Student: The target is a glutaredoxin family protein from Flavobacterium.

Target sequence: MKKLNTLLLFLMLCLGQLLSAQQNEAKTMAAPEKKVMIVYGSDECHHCTDTKKYLKENNIEFVFYDIDKNPQALQEMLSKLKKANISANNLSIPVIDIQGVIFTNNIPFEEFLKKLN

Starting minibinder: GQAAASSSSLRDRLLRRIERAFRNGDVETVRRFDRIFREYDDLPEVRRRYDRLLRRNPELRAAARAAR

Predicted complex (target, then binder):
């Protein structure tokens, strides 16, 4: 009887620690939501592959959509550009979405990359 | 962005894709572009090429605009 109550107390303590660890993991994973970056580009676009390389080298998390291979991604990119009042005419990819803020490759490329930090 | 417009140009990429779709009779890709150009008018040069290709390909136009 005493060992069963002691075991139950240890189980409750372990469950409390597990819940705190899950909370910390969720908090850590939830924090990247403010830093989640979506890159719209193409694997056959030199600036797009250089952008992915830059983000990886700087340990910046991102999601990449290839708008040549994924028609839904193309439509989504165009919708975001329209909502932001950014013309798609004469636009160069990649297009970057950081928490709803749209960045386009319309300045010198090295300067464009620096805006993504 | 440097002015490497041909490699990074959205316009050039879409023009190549729509021309290929019409050349190959790709009904599904034409349907997708038809929907895009109904909702988005920010690509006037691509849209003009698309409209011309539709006029030149009436059977594909009919197939792409048929109800699913």
């Amino acid at each position: 009887m005493k060992k069963l109550n002691t075991l139950l107390l240890f189980l409750m303590l372990c469950l409390g620690q597990l819940l705190s660890a899950q909370q910390n993991e969720a908090k850590t994973m939830a924090a990247p939501e403010k830093k989640v970056m979506i890159v719209y580009g193409s694997d056959e676009c030199h600036h797009c592959t250089d952008t992915k390389k830059y983000l990886k080298e700087n340990n910046i998390e991102f999601v990449f959509y290839d708008i040549d291979k994924n028609p839904q991604a193309l439509q989504e990119m165009l919708s975001k550009l329209k909502k932001a009042n950014i013309s798609a005419n004469n636009l160069s990819i990649p297009v970057i979405d950081i928490q709803g803020v749209i960045f386009t490759n319309n300045i010198p490329f090295e300067e464009f990359l620096k805006k993504l930090n | 962005g440097q002015a490497a417009a041909s490699s990074s140009s959205l316009r050039d990429r879409l023009l190549r894709r729509i021309e290929r779709a019409f050349r190959n009779g790709d009904v599904e890709t034409v349907r997708r572009f038809d929907r895009i150009f109904r909702e988005y008018d920010d690509l006037p040069e691509v849209r003009r090429r698309y409209d011309r290709l539709l006029r030149r390909n009436p059977e594909l136009r009919a197939a792409a605009r048929a109800a699913r």

All structures here are predicted, and effects on binding are inferred from those modelled interfaces rather than measured. What happens in round one, with R11K/E39D/L43V?

Tutor: It underperforms the starting design in silico, so the start remains the incumbent. Binder R11 hydrogen-bonds to target N90, whereas K11 finds no steady partner. L43 lies against target L78 and A88, but the shorter valine reaches only A88. D39 keeps the backbone hydrogen bond to target K82. Either lost contact could account for the decline.

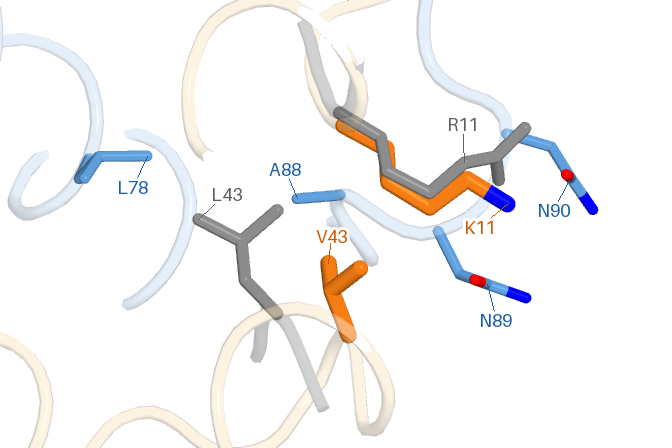
L43V and R11K beside target L78, A88, N89 and N90, with old side chains gray, new ones orange and target residues blue. Here and below, any dashes link polar atoms that lie close in one sampled model; the discussion ignores those that don't recur across predictions.

Student: What about S8E/L10F/F33R?

Tutor: This also underperforms. In the first helix, F10 reaches well beyond leucine's partners, target M77 and L91, and R33 bonds to the backbone of target I67 and D68. But E8 loses serine's backbone hydrogen bond with target I93, and the bonds to target N90 and K82 disappear. Extra packing may not compensate for those losses.

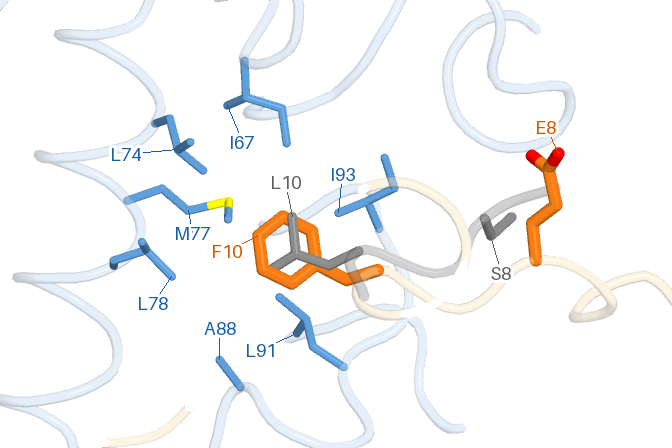
L10F and S8E with target L74, M77, L91 and I93.

Student: How does G1M/R11Q/R13K fare?

Tutor: It roughly matches the incumbent in silico and is not kept. Like arginine, K13 hydrogen-bonds to target S42, forms a salt bridge with D68 and rests against I93, suggesting that either positive side chain can serve. Q11 gives up the bond to target N90, while binder Y40 gains one to the backbone of target Q75. Position 1 stays uninvolved.

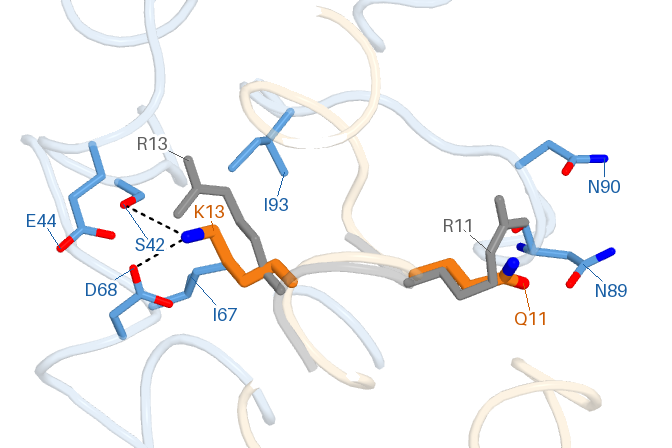
R13K and R11Q near target S42, D68, N90 and I93.

Student: And S8A/D42S/L43Q?

Tutor: It underperforms by a wide margin. Originally, binder S8 and D42 make backbone hydrogen bonds with target I93 and N89 respectively, and L43 covers target L78 and A88. The edited binder cannot be placed reliably, so there are no new contacts to show which edit is responsible.

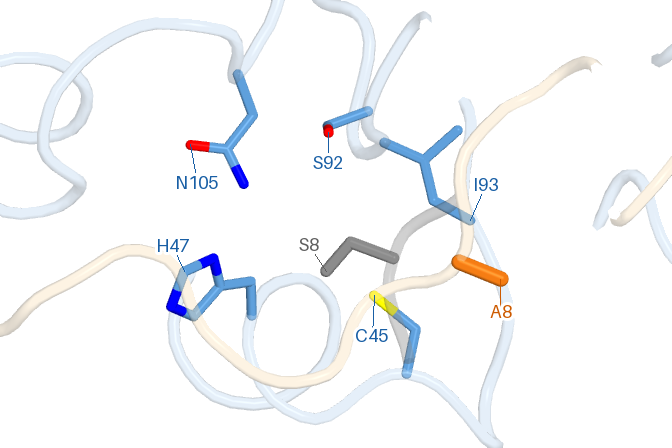
S8A with target H47, S92 and I93.

Student: What comes of S8H/Y40H?

Tutor: The pair outperforms the incumbent in silico, and both edits carry forward. H8 preserves the backbone bond with target I93 while adding packing against I93 and H47 and a hydrogen bond to H47. A ring that can both pack and hydrogen-bond plausibly suits this site. H40 retains target L78 but not K82, and binder D42 gains packing on target A88. Neither edit is tested alone.

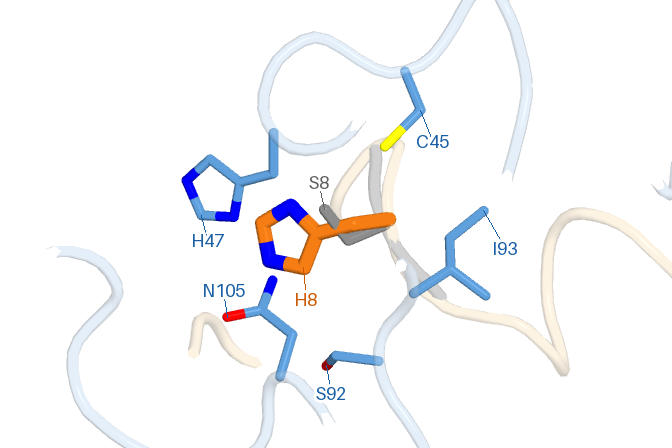
S8H beside target C45, H47, S92 and I93.

Student: How about G1K/L14Y/F33Y?

Tutor: In silico, it underperforms badly. Both tyrosines press on target L74, which L14 already covers and F33 only grazes, while K1 has no steady partner. Despite some gains elsewhere, binder E39 and D42 lose their hydrogen bonds to target K82, A88 and N89. Perhaps the added bulk around target L74 disturbs the neighbouring binder loop.

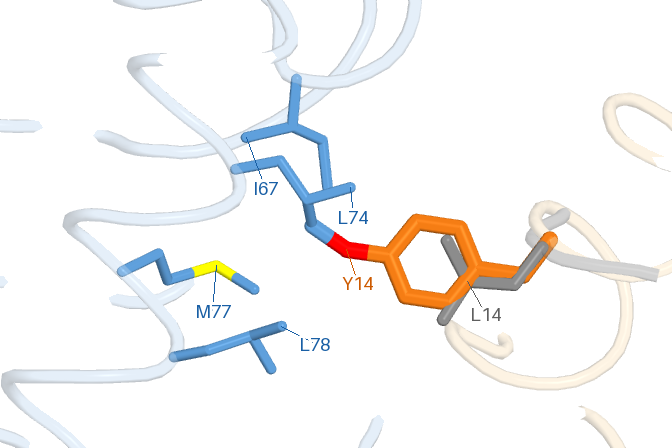
L14Y among target I67, L74, M77 and L78.

Student: What does S9I/L43W do?

Tutor: It underperforms the incumbent. Here L43 packs only against target A88, while tryptophan extends to L74, L78 and N89 and adds hydrogen bonds. I9 loses serine's faint touch on target L91. The binder also shifts, and H8 loses its packing on target H47 and its hold on I93. The large ring may be accommodated at the expense of the binder's N-terminal loop.

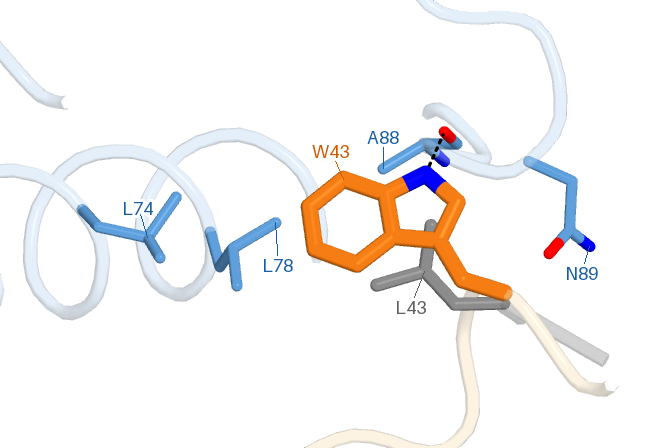
L43W with target L74, L78, A88 and N89.

Student: And the round with R17H/L43I?

Tutor: That one underperforms heavily in silico. R17 only brushes target D68, whereas H17 bonds to the backbone of target I67 and contacts D68, P71 and L74. I43 keeps target A88. Elsewhere, binder R11 loses its bond to target N90, and I36 and D42 lose packing on target L74 and A88 respectively. These losses may contribute, but hardly explain so large a drop.

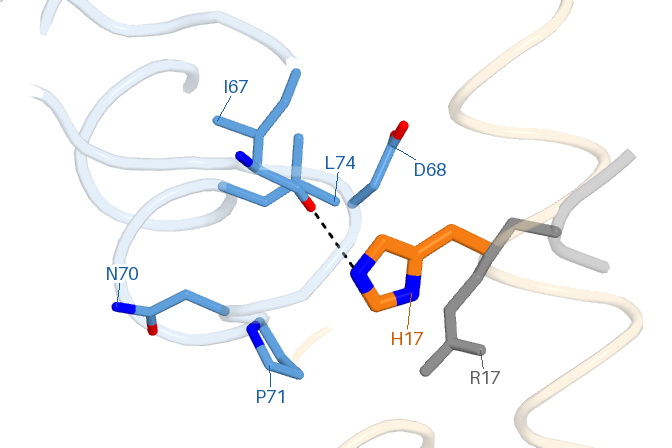
R17H near target I67, D68, P71 and L74.

Student: Where does R17L/V46A/R49V land?

Tutor: It outperforms in silico and becomes the incumbent. L17 turns arginine's glancing contact with target D68 into steady packing. Binder R13 gains packing on target S42, as does R32 on target Q72 and Q75. Leucine may help seat the first helix, though positions 46 and 49, which have no steady target contact before or after, could act through the binder's fold.

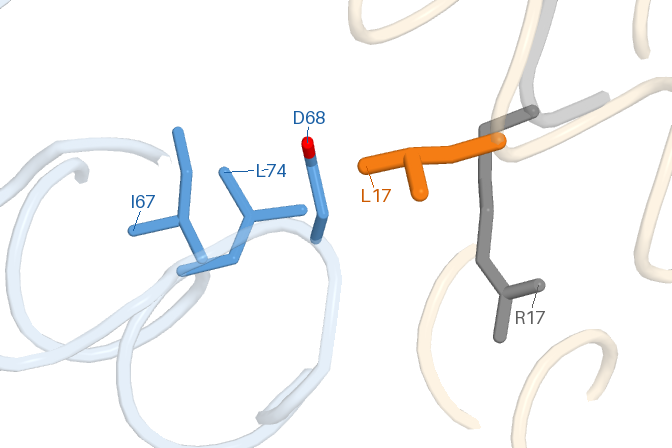
R17L beside target I67, D68 and L74.

Student: What about Q2P/A5L/T29A?

Tutor: This outperforms the incumbent, so all three edits are kept. The contacts do not explain why. Positions 2 and 5 have no steady partner in either version, and A29 drops threonine's light touch on target P71. Binder R13 even loses its bond to target S42, and R32 its packing on target Q72 and bond to Q75.

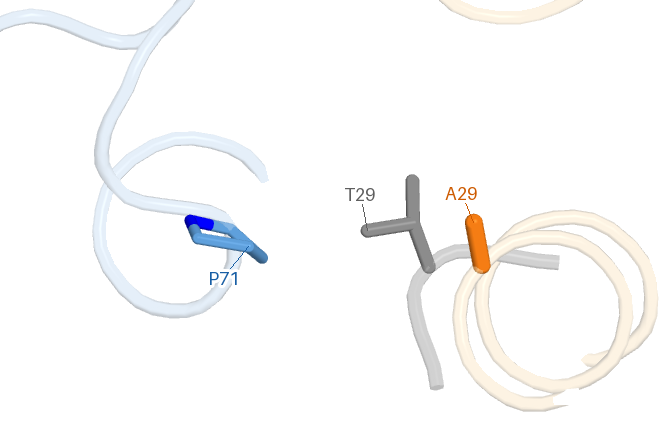
T29A with target P71.

Student: How does L5G/H8N/N24R compare?

Tutor: It comes out about level in silico, and the incumbent stays. N8 keeps the backbone bond with target I93. It trades histidine's packing on I93 for target C45, still contacts H47, and adds hydrogen bonds to H46 and H47. A neutral amide therefore seems a workable alternative to the ring. Positions 5 and 24 remain without steady partners.

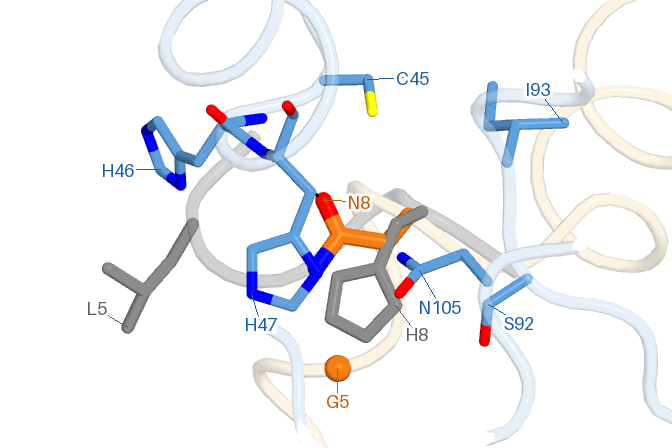
H8N and L5G with target C45, H46, H47 and I93.

Student: What happens with R13W/L17S/I36M?

Tutor: The design underperforms severely. W13 packs against target S42, D68 and I93 but, being uncharged, cannot replace arginine's salt bridge to D68, although binder R20 picks one up. S17 scarcely reaches target D68, and M36 keeps only L78 of isoleucine's target partners L74, Q75 and L78. Binder D42 also loses its backbone bond with target N89. Any of the edits could contribute.

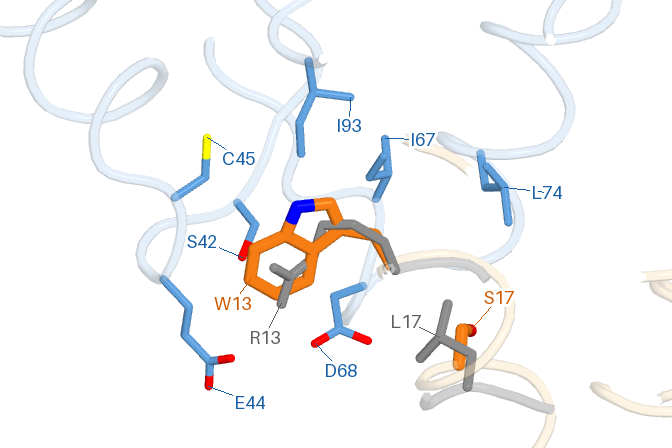
R13W and L17S near target S42, I67, D68 and I93.

Student: And L10W/R20H/D42W?

Tutor: It greatly underperforms in silico, and no trustworthy arrangement of the complex emerges. In the incumbent, L10 sits against target M77 and L91, D42 bonds to the backbone of target A88 and N89, and R20 just grazes target D68. Bulky tryptophans may not fit the first two sites, but that remains an inference.

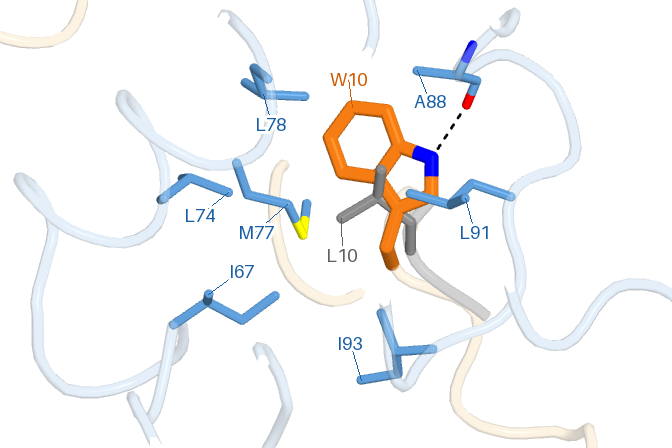
L10W among target L74, M77, L91 and I93.

Student: What is the result for S9N/R32E?

Tutor: It underperforms the incumbent by a long way, with little in the contacts to explain it. Position 9 still only skims the target, and E32 rests on target P71 as arginine does. Reversing the charge might be unfavorable near acidic target residues such as D68, but its effect cannot be separated from that of S9N.

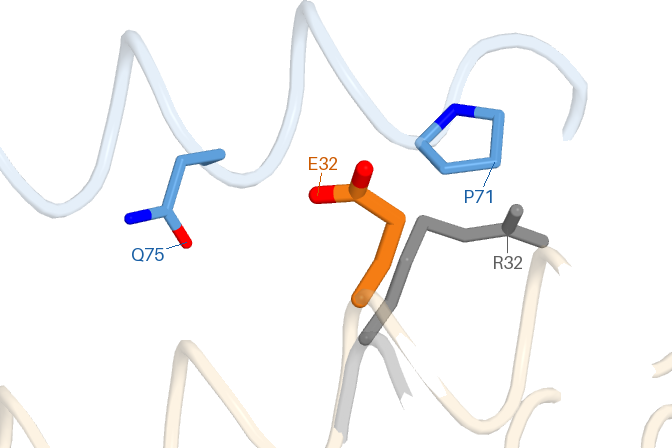
R32E beside target P71 and Q75.

Student: How does A4N/L14Y/H40L do?

Tutor: In silico it underperforms sharply. Y14 keeps leucine's contact with target L74, L40 holds target L78 but loses K82, and position 4 makes only marginal contacts either way. The binder shifts, with H8 losing packing on target I93, and I36 on target Q75 and L78. Both rounds containing L14Y fall far behind, which casts suspicion on tyrosine without isolating it.

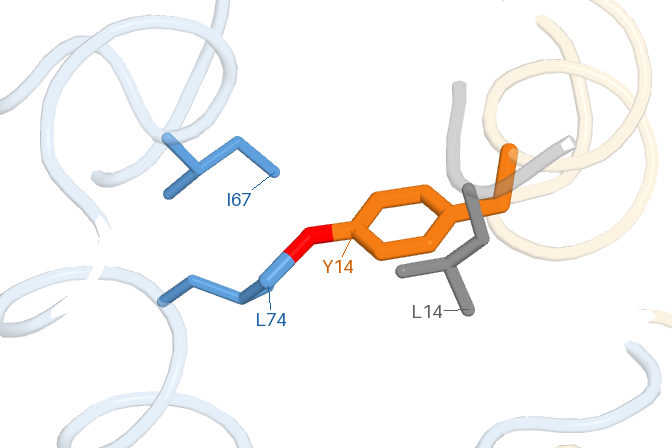
L14Y with target I67 and L74.

Student: What about A4Y/L17T/P44K?

Tutor: This set underperforms. T17 hardly reaches target D68, where leucine packs steadily, and Y4 and K44 lose their predecessors' faint contacts with target H46 and N89 respectively. Threonine is shorter than leucine and less favorable in a helix, and either property could matter.

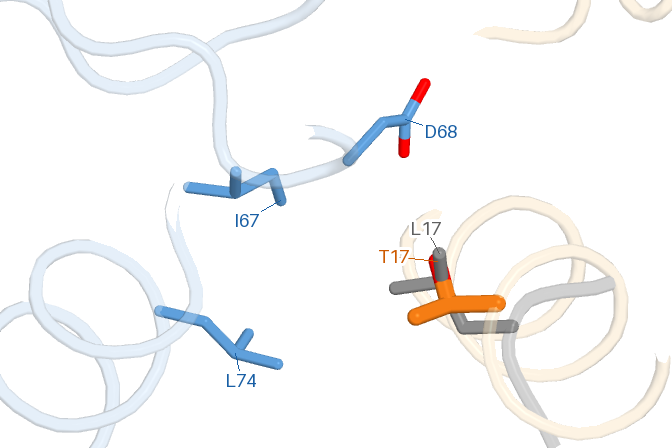
L17T near target I67, D68 and L74.

Student: How does L17P/E39F/D42G turn out?

Tutor: It underperforms by a large margin in silico. P17 loses target D68, and proline is likely to distort the first helix. G42 gives up aspartate's hydrogen bonds to target A88 and N89, possibly because glycine loosens the loop. F39 preserves the backbone bond to target K82 and adds packing on S79, but binder I36 loses target L78.

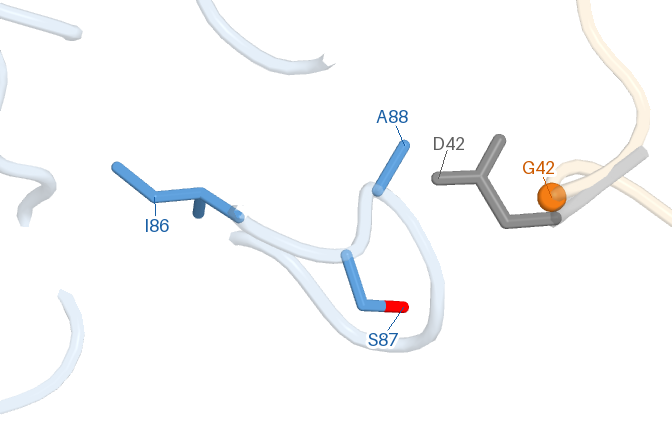
D42G beside target I86, S87 and A88.

Student: And A3S/H8S/L43V?

Tutor: That combination greatly underperforms the incumbent. S8 keeps the backbone bond and packing with target I93 but loses H47. V43 retains target A88 and loses L78, just as in round one, while position 3 stays uninvolved. Shortening the side chains at 8 and 43 plausibly removes support from two binder loops at once.

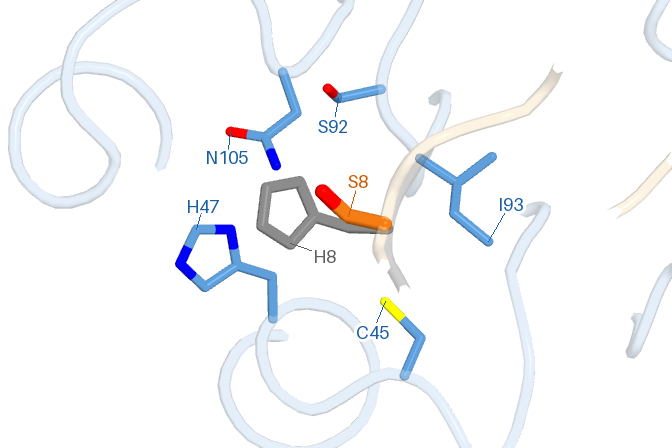
H8S with target C45, H47, S92 and I93.

Student: Which design comes out best overall?

Tutor: The incumbent carrying Q2P/A5L/S8H/R17L/T29A/Y40H/V46A/R49V. It far outperforms the start in silico, and its interface is predicted with confidence.

Final sequence: GPAALSSHSLRDRLLRLIERAFRNGDVEAVRRFDRIFREHDDLPEARRVYDRLLRRNPELRAAARAAR

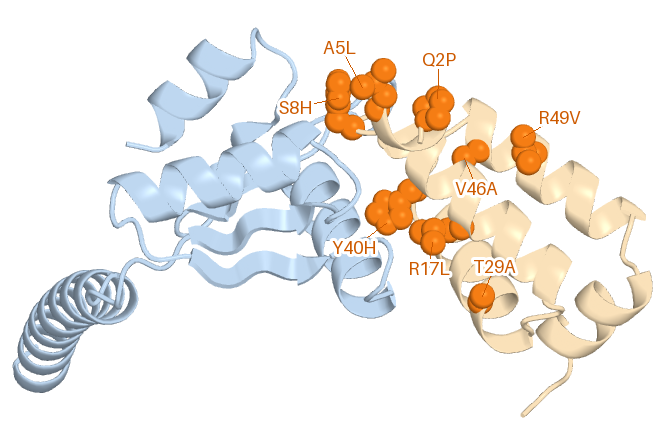
The whole final complex, with the target pale blue, the binder pale orange and side chains that differ from the start as orange spheres.

Student: So what does this target want from a binder?

Tutor: The predictions favor backbone hydrogen bonds combined with moderately sized hydrophobic side chains. Binder positions 8, 10 and 42 pair with the backbone of target I93, L91 and N89 respectively, and the backbone of binder E39 bonds to target K82. Binder L10, L14, I36 and L43 cover the target's L74, M77, L78, A88 and L91, with binder H40 alongside on target L78 and K82.

Around that core, the models favor histidine, or possibly asparagine, at binder position 8 against target H47. They favor arginine or lysine at 13 to pair with target D68, and leucine at 17 to pack against it. The best design also retains binder R32 on target P71, R35 bonded to target Q75, and aspartate at 42.

The predictions argue against aromatic bulk at binder positions 10, 14 and 43, valine at 43, removing the positive charge at 13 or reversing it at 32, small residues or proline at 17, and replacing D42. Because every round combines edits, these preferences are inferences. Added contacts repeatedly fail to help when the existing bonds and packing are disturbed.